Designing a minibinder against a Paenibacillus acyl carrier protein

The target is an acyl carrier protein from Paenibacillus. Its site is a helical surface with adjoining loops, where hydrophobic side chains lie among charged ones.

Target sequence: MEIDERIKPCITGIFRHRIEVDEQTNLLKVGVDSINFIRIVVALEEEFDIEIMDAAVKLDNFTSLPRIRSLIAGYLEQRGAGNE

Starting binder, 94 residues: SKSKEEKEEKKKELRKLLENVYDRQGKKFYKKFKDLLTDDDLEEIFKIMDEFFEDHVEDFLAIDDPEIAEEALRELIKDIFDKLGILFLKKKNQ

Every structure and outcome here is a prediction, with no experimental measurement behind it. Each variant is made from the best design so far, the incumbent, and compared with it.

1. Problem: Gain, loss or no change in predicted binding from Y30I? Solution: A large loss. In the binder's first helix, Tyr30 rests against the target's Ile38, Arg39 and Val42. With isoleucine there, the binder cannot be placed reliably on the target. A short, branched side chain probably cannot cover the surface that the aromatic ring spans. The starting design remains the incumbent.

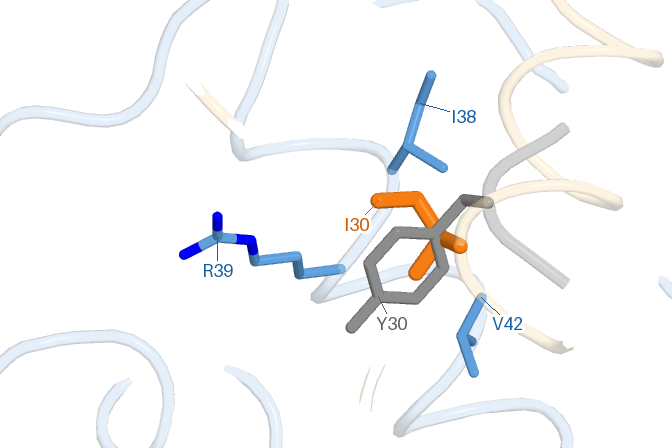
Y30I, with the old side chain in gray, the new one in orange, and target Ile38, Arg39 and Val42 in blue. Throughout, dashed lines are the polar contacts of just the one model drawn; the text follows the consensus of the predictions, so the two can differ.

2. Problem: What does F46M do to the binder's predicted affinity? Solution: It lowers it sharply. Phe46, in the binder's second helix, lies against target Ser34 and Ile35, whereas the methionine variant finds no convincing binding mode and is dropped. Methionine is hydrophobic but flexible, which suggests that this patch needs the ring's firm, flat shape.

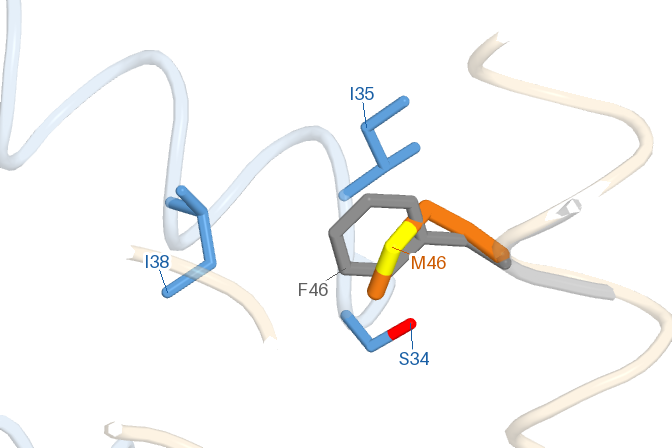
F46M laid onto the earlier design's pose, beside target Ser34, Ile35 and Ile38.

3. Problem: Which word fits the modelled binding of Y30Q/E43R, stronger or weaker? Solution: Much weaker. The binder gives up the Tyr30 ring along with second-helix Glu43, which touches target Ile35 and forms a salt bridge with target Arg39. The new arginine might repel Arg39, but the variant's placement is too uncertain to tell, and the two effects cannot be separated. Neither substitution is kept.

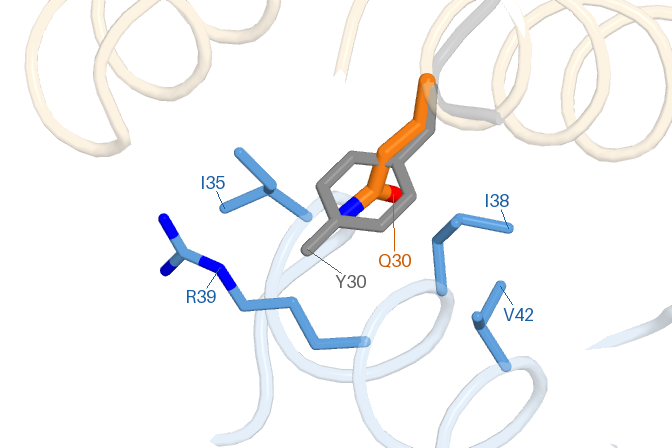
Y30Q laid onto the earlier design's pose, beside target Ile35, Ile38, Arg39 and Val42.

4. Problem: Is N20Y/R24F predicted to be a gain-of-affinity pair? Solution: No, it reduces computed affinity. In the first helix, binder Asn20 hydrogen-bonds to the backbone of target Asp54 and Val57. Tyrosine instead bonds to and leans on Asp54 and Ala55. Binder Phe24 touches Asp54 as the arginine does, while binder Asp23 loses contact with Val57. The two rings may fit this loop less well, though neither can be blamed alone. The incumbent stands.

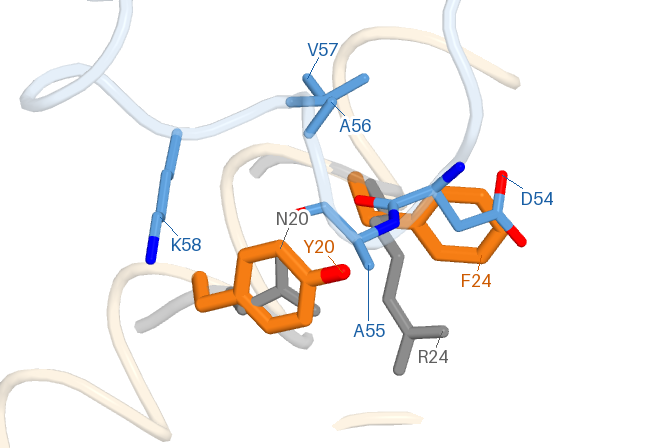
N20Y/R24F beside the target stretch from Asp54 to Lys58.

5. Problem: Should we expect gain, loss or no change from L42M/E43S? Solution: A predicted loss. In the binder's second helix, Leu42 only grazes target Ile35, and methionine makes fuller contact. Serine at 43, however, scarcely reaches target Ile35 or Arg39, and the glutamate's salt bridge is gone. The added packing plausibly fails to repay that cost, and the pair is set aside.

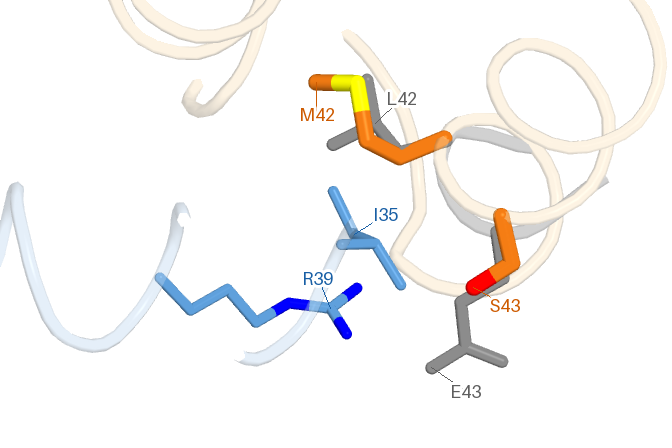
L42M/E43S with target Ile35 and Arg39.

6. Problem: What does E19Q do to computed affinity? Solution: It raises it. Neither glutamate nor glutamine at this first-helix position holds a lasting contact with the target, and elsewhere binder Asp23 slips off target Val57. The contacts do not explain the gain, although removing a negative charge might suit an acidic target. The E19Q variant becomes the incumbent.

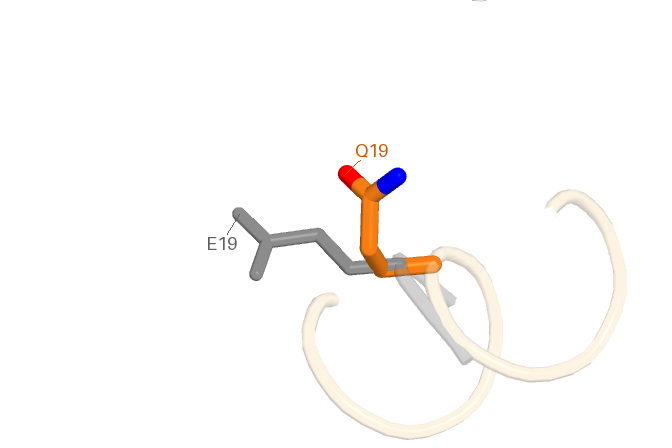
E19Q, with no target residue near enough to draw.

7. Problem: Is the N20E/D23F variant's predicted binding stronger or weaker? Solution: Stronger. Binder Asp23 touches only target Phe37, while phenylalanine reaches Ser34, Phe37 and Leu59. Binder position 20 trades its hydrogen bonds to the loop backbone for packing against target Lys58. Elsewhere, binder Lys16 gains a salt bridge to target Asp60, binder Glu43 settles against target Arg39, and binder Arg24 exchanges a salt bridge with target Asp54 for a hydrogen bond to its backbone. Covering a hydrophobic patch with a ring in place of a charge is a likely benefit, but the credit belongs to the pair. Both are carried forward.

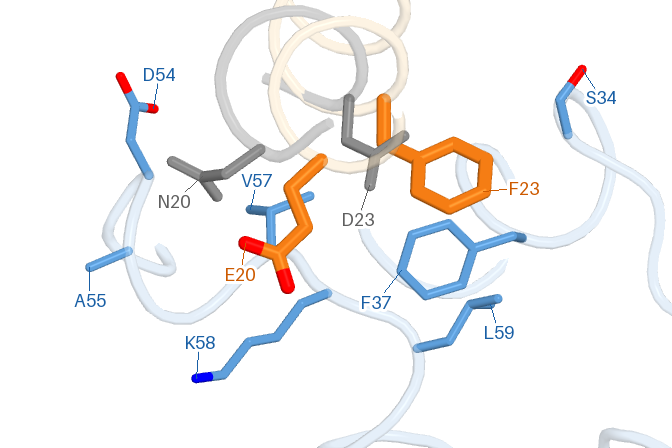
N20E/D23F among target residues including Ser34, Phe37, Lys58 and Leu59.

8. Problem: Is R24V a gain-of-affinity substitution in the prediction? Solution: Yes, modelled affinity improves. Binder Arg24 lies against Asp54 and Val57 in the target loop and hydrogen-bonds to the Asp54 backbone. Valine keeps only the packing against Asp54, so the contacts offer no clear reason. Perhaps a compact side chain sits more easily beside this loop than a long or bulky one. R24V joins the incumbent.

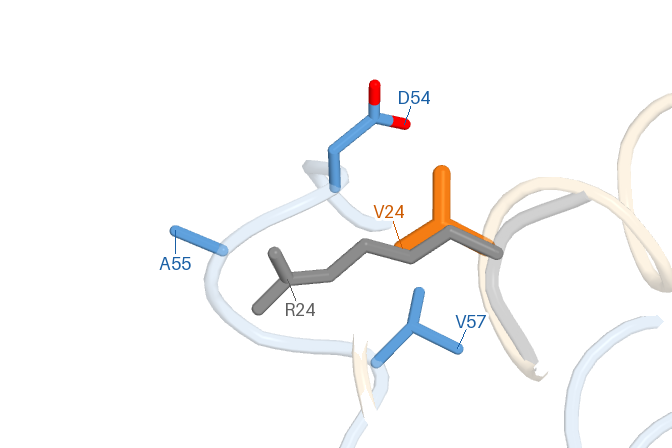
R24V with target Asp54, Ala55 and Val57.

9. Problem: Gain, loss or no change in computed binding from D35N? Solution: No change. Binder Asp35, late in the first helix, makes no persistent contact with the target, and neither does asparagine. This charge appears to matter little, and the incumbent keeps its aspartate.

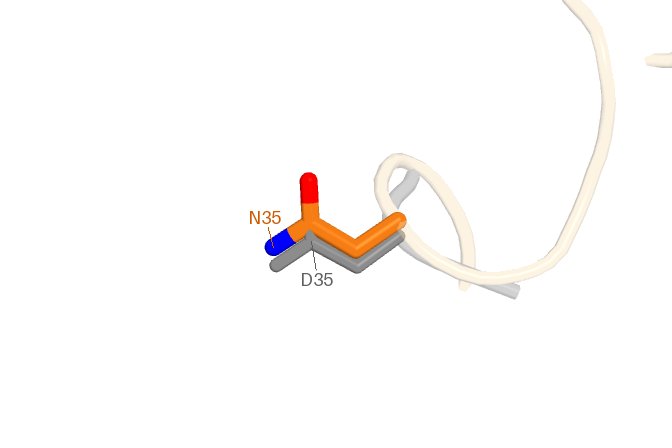
D35N, with no target residue close enough to show.

10. Problem: What does I77L do to expected affinity? Solution: Nothing meaningful. Binder position 77 is in the third helix, where neither side chain steadily engages the target. Exchanging similar hydrophobic residues there presumably leaves the interface alone, and the substitution is not adopted.

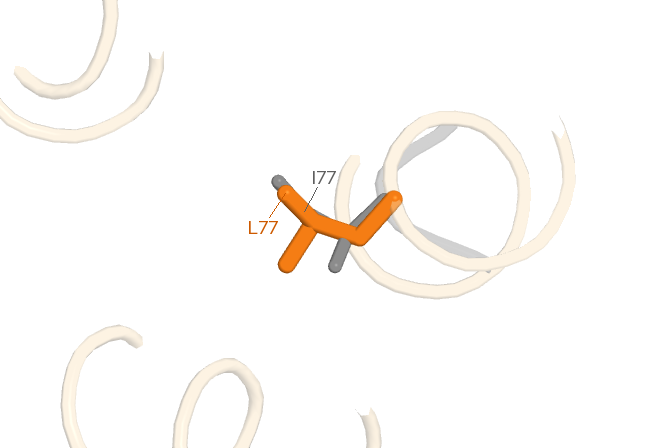
I77L, with no target residue within drawing range.

11. Problem: Stronger or weaker, which describes the modelled binding of K34R/E70M? Solution: Neither, it is about equal. In the first helix, binder Lys34 touches target Val42 and forms a salt bridge with target Glu46. Arginine keeps the bridge without the Val42 contact. Binder position 70, in the third helix, has no stable target contact before or after. The incumbent stays.

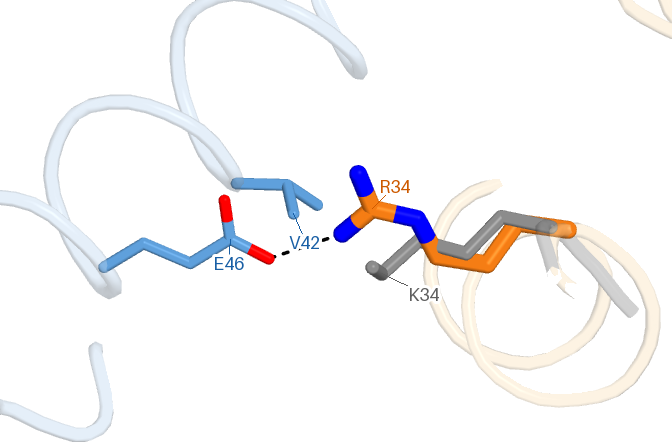
K34R with target Val42 and Glu46.

12. Problem: Is K34R alone a gain-of-affinity substitution? Solution: No, predicted affinity is unchanged. Binder Arg34 again pairs with target Glu46 and lets go of target Val42. Either positive side chain seems to serve, and E70M is unlikely to be masking an effect in the previous variant. Lysine is retained.

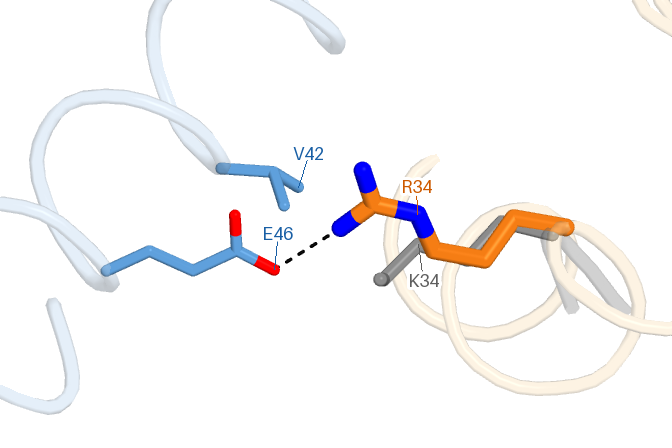
K34R on its own, beside target Val42 and Glu46.

13. Problem: Does L42E bring a predicted gain, a loss or no change? Solution: No change. Binder position 42 exchanges a glancing contact with target Ile35 for a salt bridge to target Arg39. Binder Lys27 gains contact with target Val42 as binder Lys34 loses it, binder Asp39 adds a backbone hydrogen bond to Arg39, and binder Glu43 leaves Ile35. These shifts may cancel, or Arg39 may already have enough acidic partners. The incumbent is unchanged.

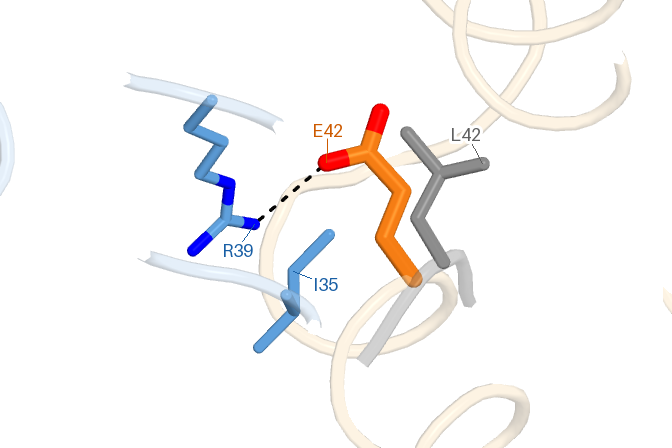
L42E with target Ile35 and Arg39.

14. Problem: What does Y30K do to modelled affinity? Solution: It lowers it greatly. Binder Lys30 still touches target Ile38 and Val42 but misses Arg39. Binder Tyr22 picks up Ile38, binder Lys27 shifts its packing from Ile38 to target Glu45, and binder Glu20 and Lys34 lose target Lys58 and Val42, respectively. A slender chain probably cannot replace the broad ring, and its positive charge may be unwelcome near Arg39. Tyrosine stays.

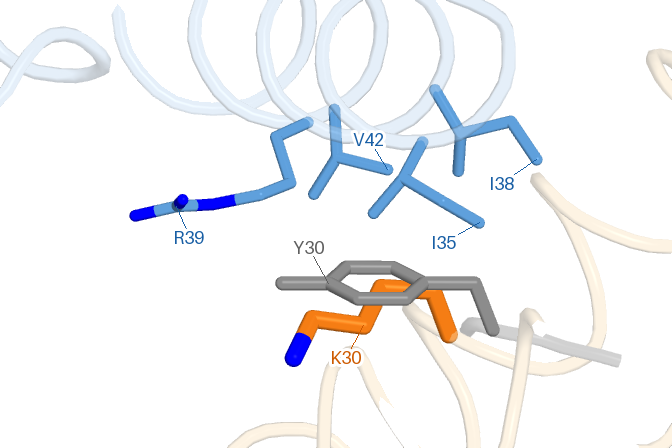
Y30K with target Ile35, Ile38, Arg39 and Val42.

15. Problem: Is D39K expected to bind more strongly or more weakly? Solution: Neither, the predictions are about equal. Binder Asp39, in the second helix, forms a salt bridge with target Arg39, which lysine hardly brushes. The charge reversal may be tolerated because lysine can turn toward solvent while binder Glu43 still partners Arg39. The variant is not taken forward.

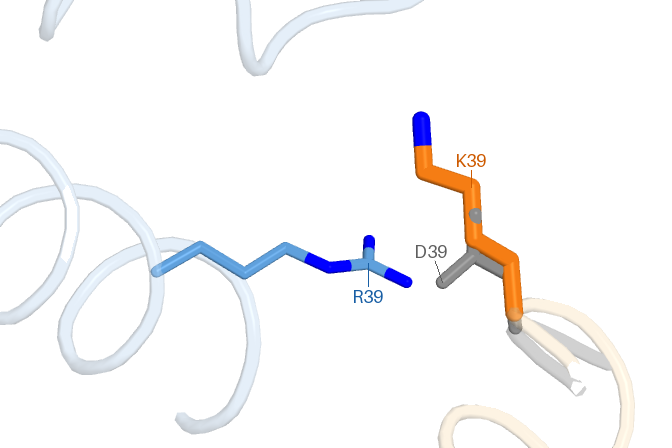
Binder substitution D39K beside target Arg39.

16. Problem: Is K31R/K34E a gain-of-affinity pair? Solution: No, computed affinity holds steady. In the first helix, binder Arg31 preserves the lysine's contact with target Val42 and salt bridge to target Glu45, and adds a bridge to target Glu46. Binder position 34 gives up Val42 and its own bridge, and now puts a negative charge near Glu46. One substitution may offset the other, and the incumbent remains.

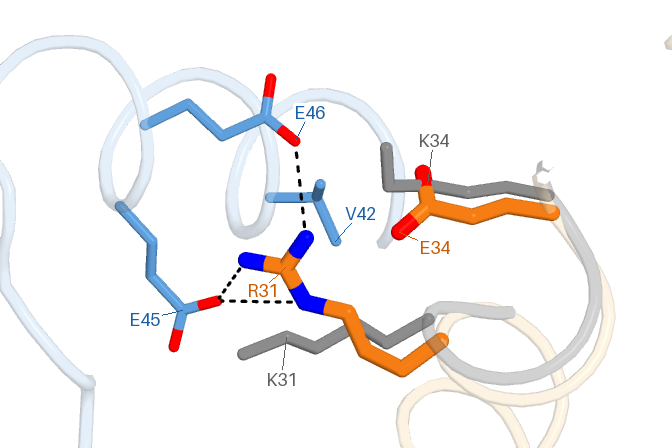
K31R/K34E with target Val42, Glu45 and Glu46.

The best design overall carries E19Q/N20E/D23F/R24V. It is predicted to bind far better than the starting design, with a confidently modelled interface.

Final sequence: SKSKEEKEEKKKELRKLLQEVYFVQGKKFYKKFKDLLTDDDLEEIFKIMDEFFEDHVEDFLAIDDPEIAEEALRELIKDIFDKLGILFLKKKNQ

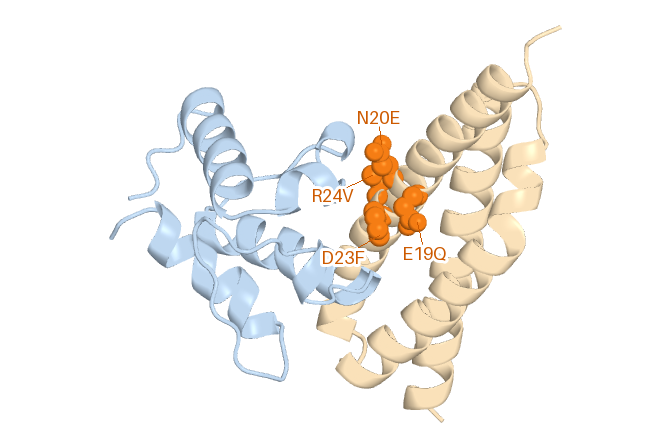
The whole final complex, with the target in pale blue, the binder in pale orange and the side chains that differ from the start as orange spheres.

The predictions favor aromatic rings against the target's hydrophobic surface. Binder Tyr30 covers target Ile38, Arg39 and Val42, and binder Phe46 covers target Ile35 and Ile38 in the final complex. Every variant that removes either ring fares far worse. Toward the target loop, the favored binder has Phe23 against target Phe37 and Leu59, introduced together with Glu20, and a compact Val24 beside target Asp54. Neutral Gln19 on the binder also helps, without a steady contact.

Polar contacts surround this core. Binder Lys27 and Lys31 pair with target Glu45, binder Glu43 with target Arg16 and Arg39, and binder Asp50 with target Ser34, though Lys27 and Asp50 are never varied. Glu43 looks worth keeping, with the caution that both variants replacing it carry a second substitution. Binder positions 34 and 39 are more forgiving, and an extra salt bridge from position 42 brings no predicted gain. What the predictions advise against is trading away the rings at binder positions 30 and 46, or placing bulky aromatics at 20 and 24 together.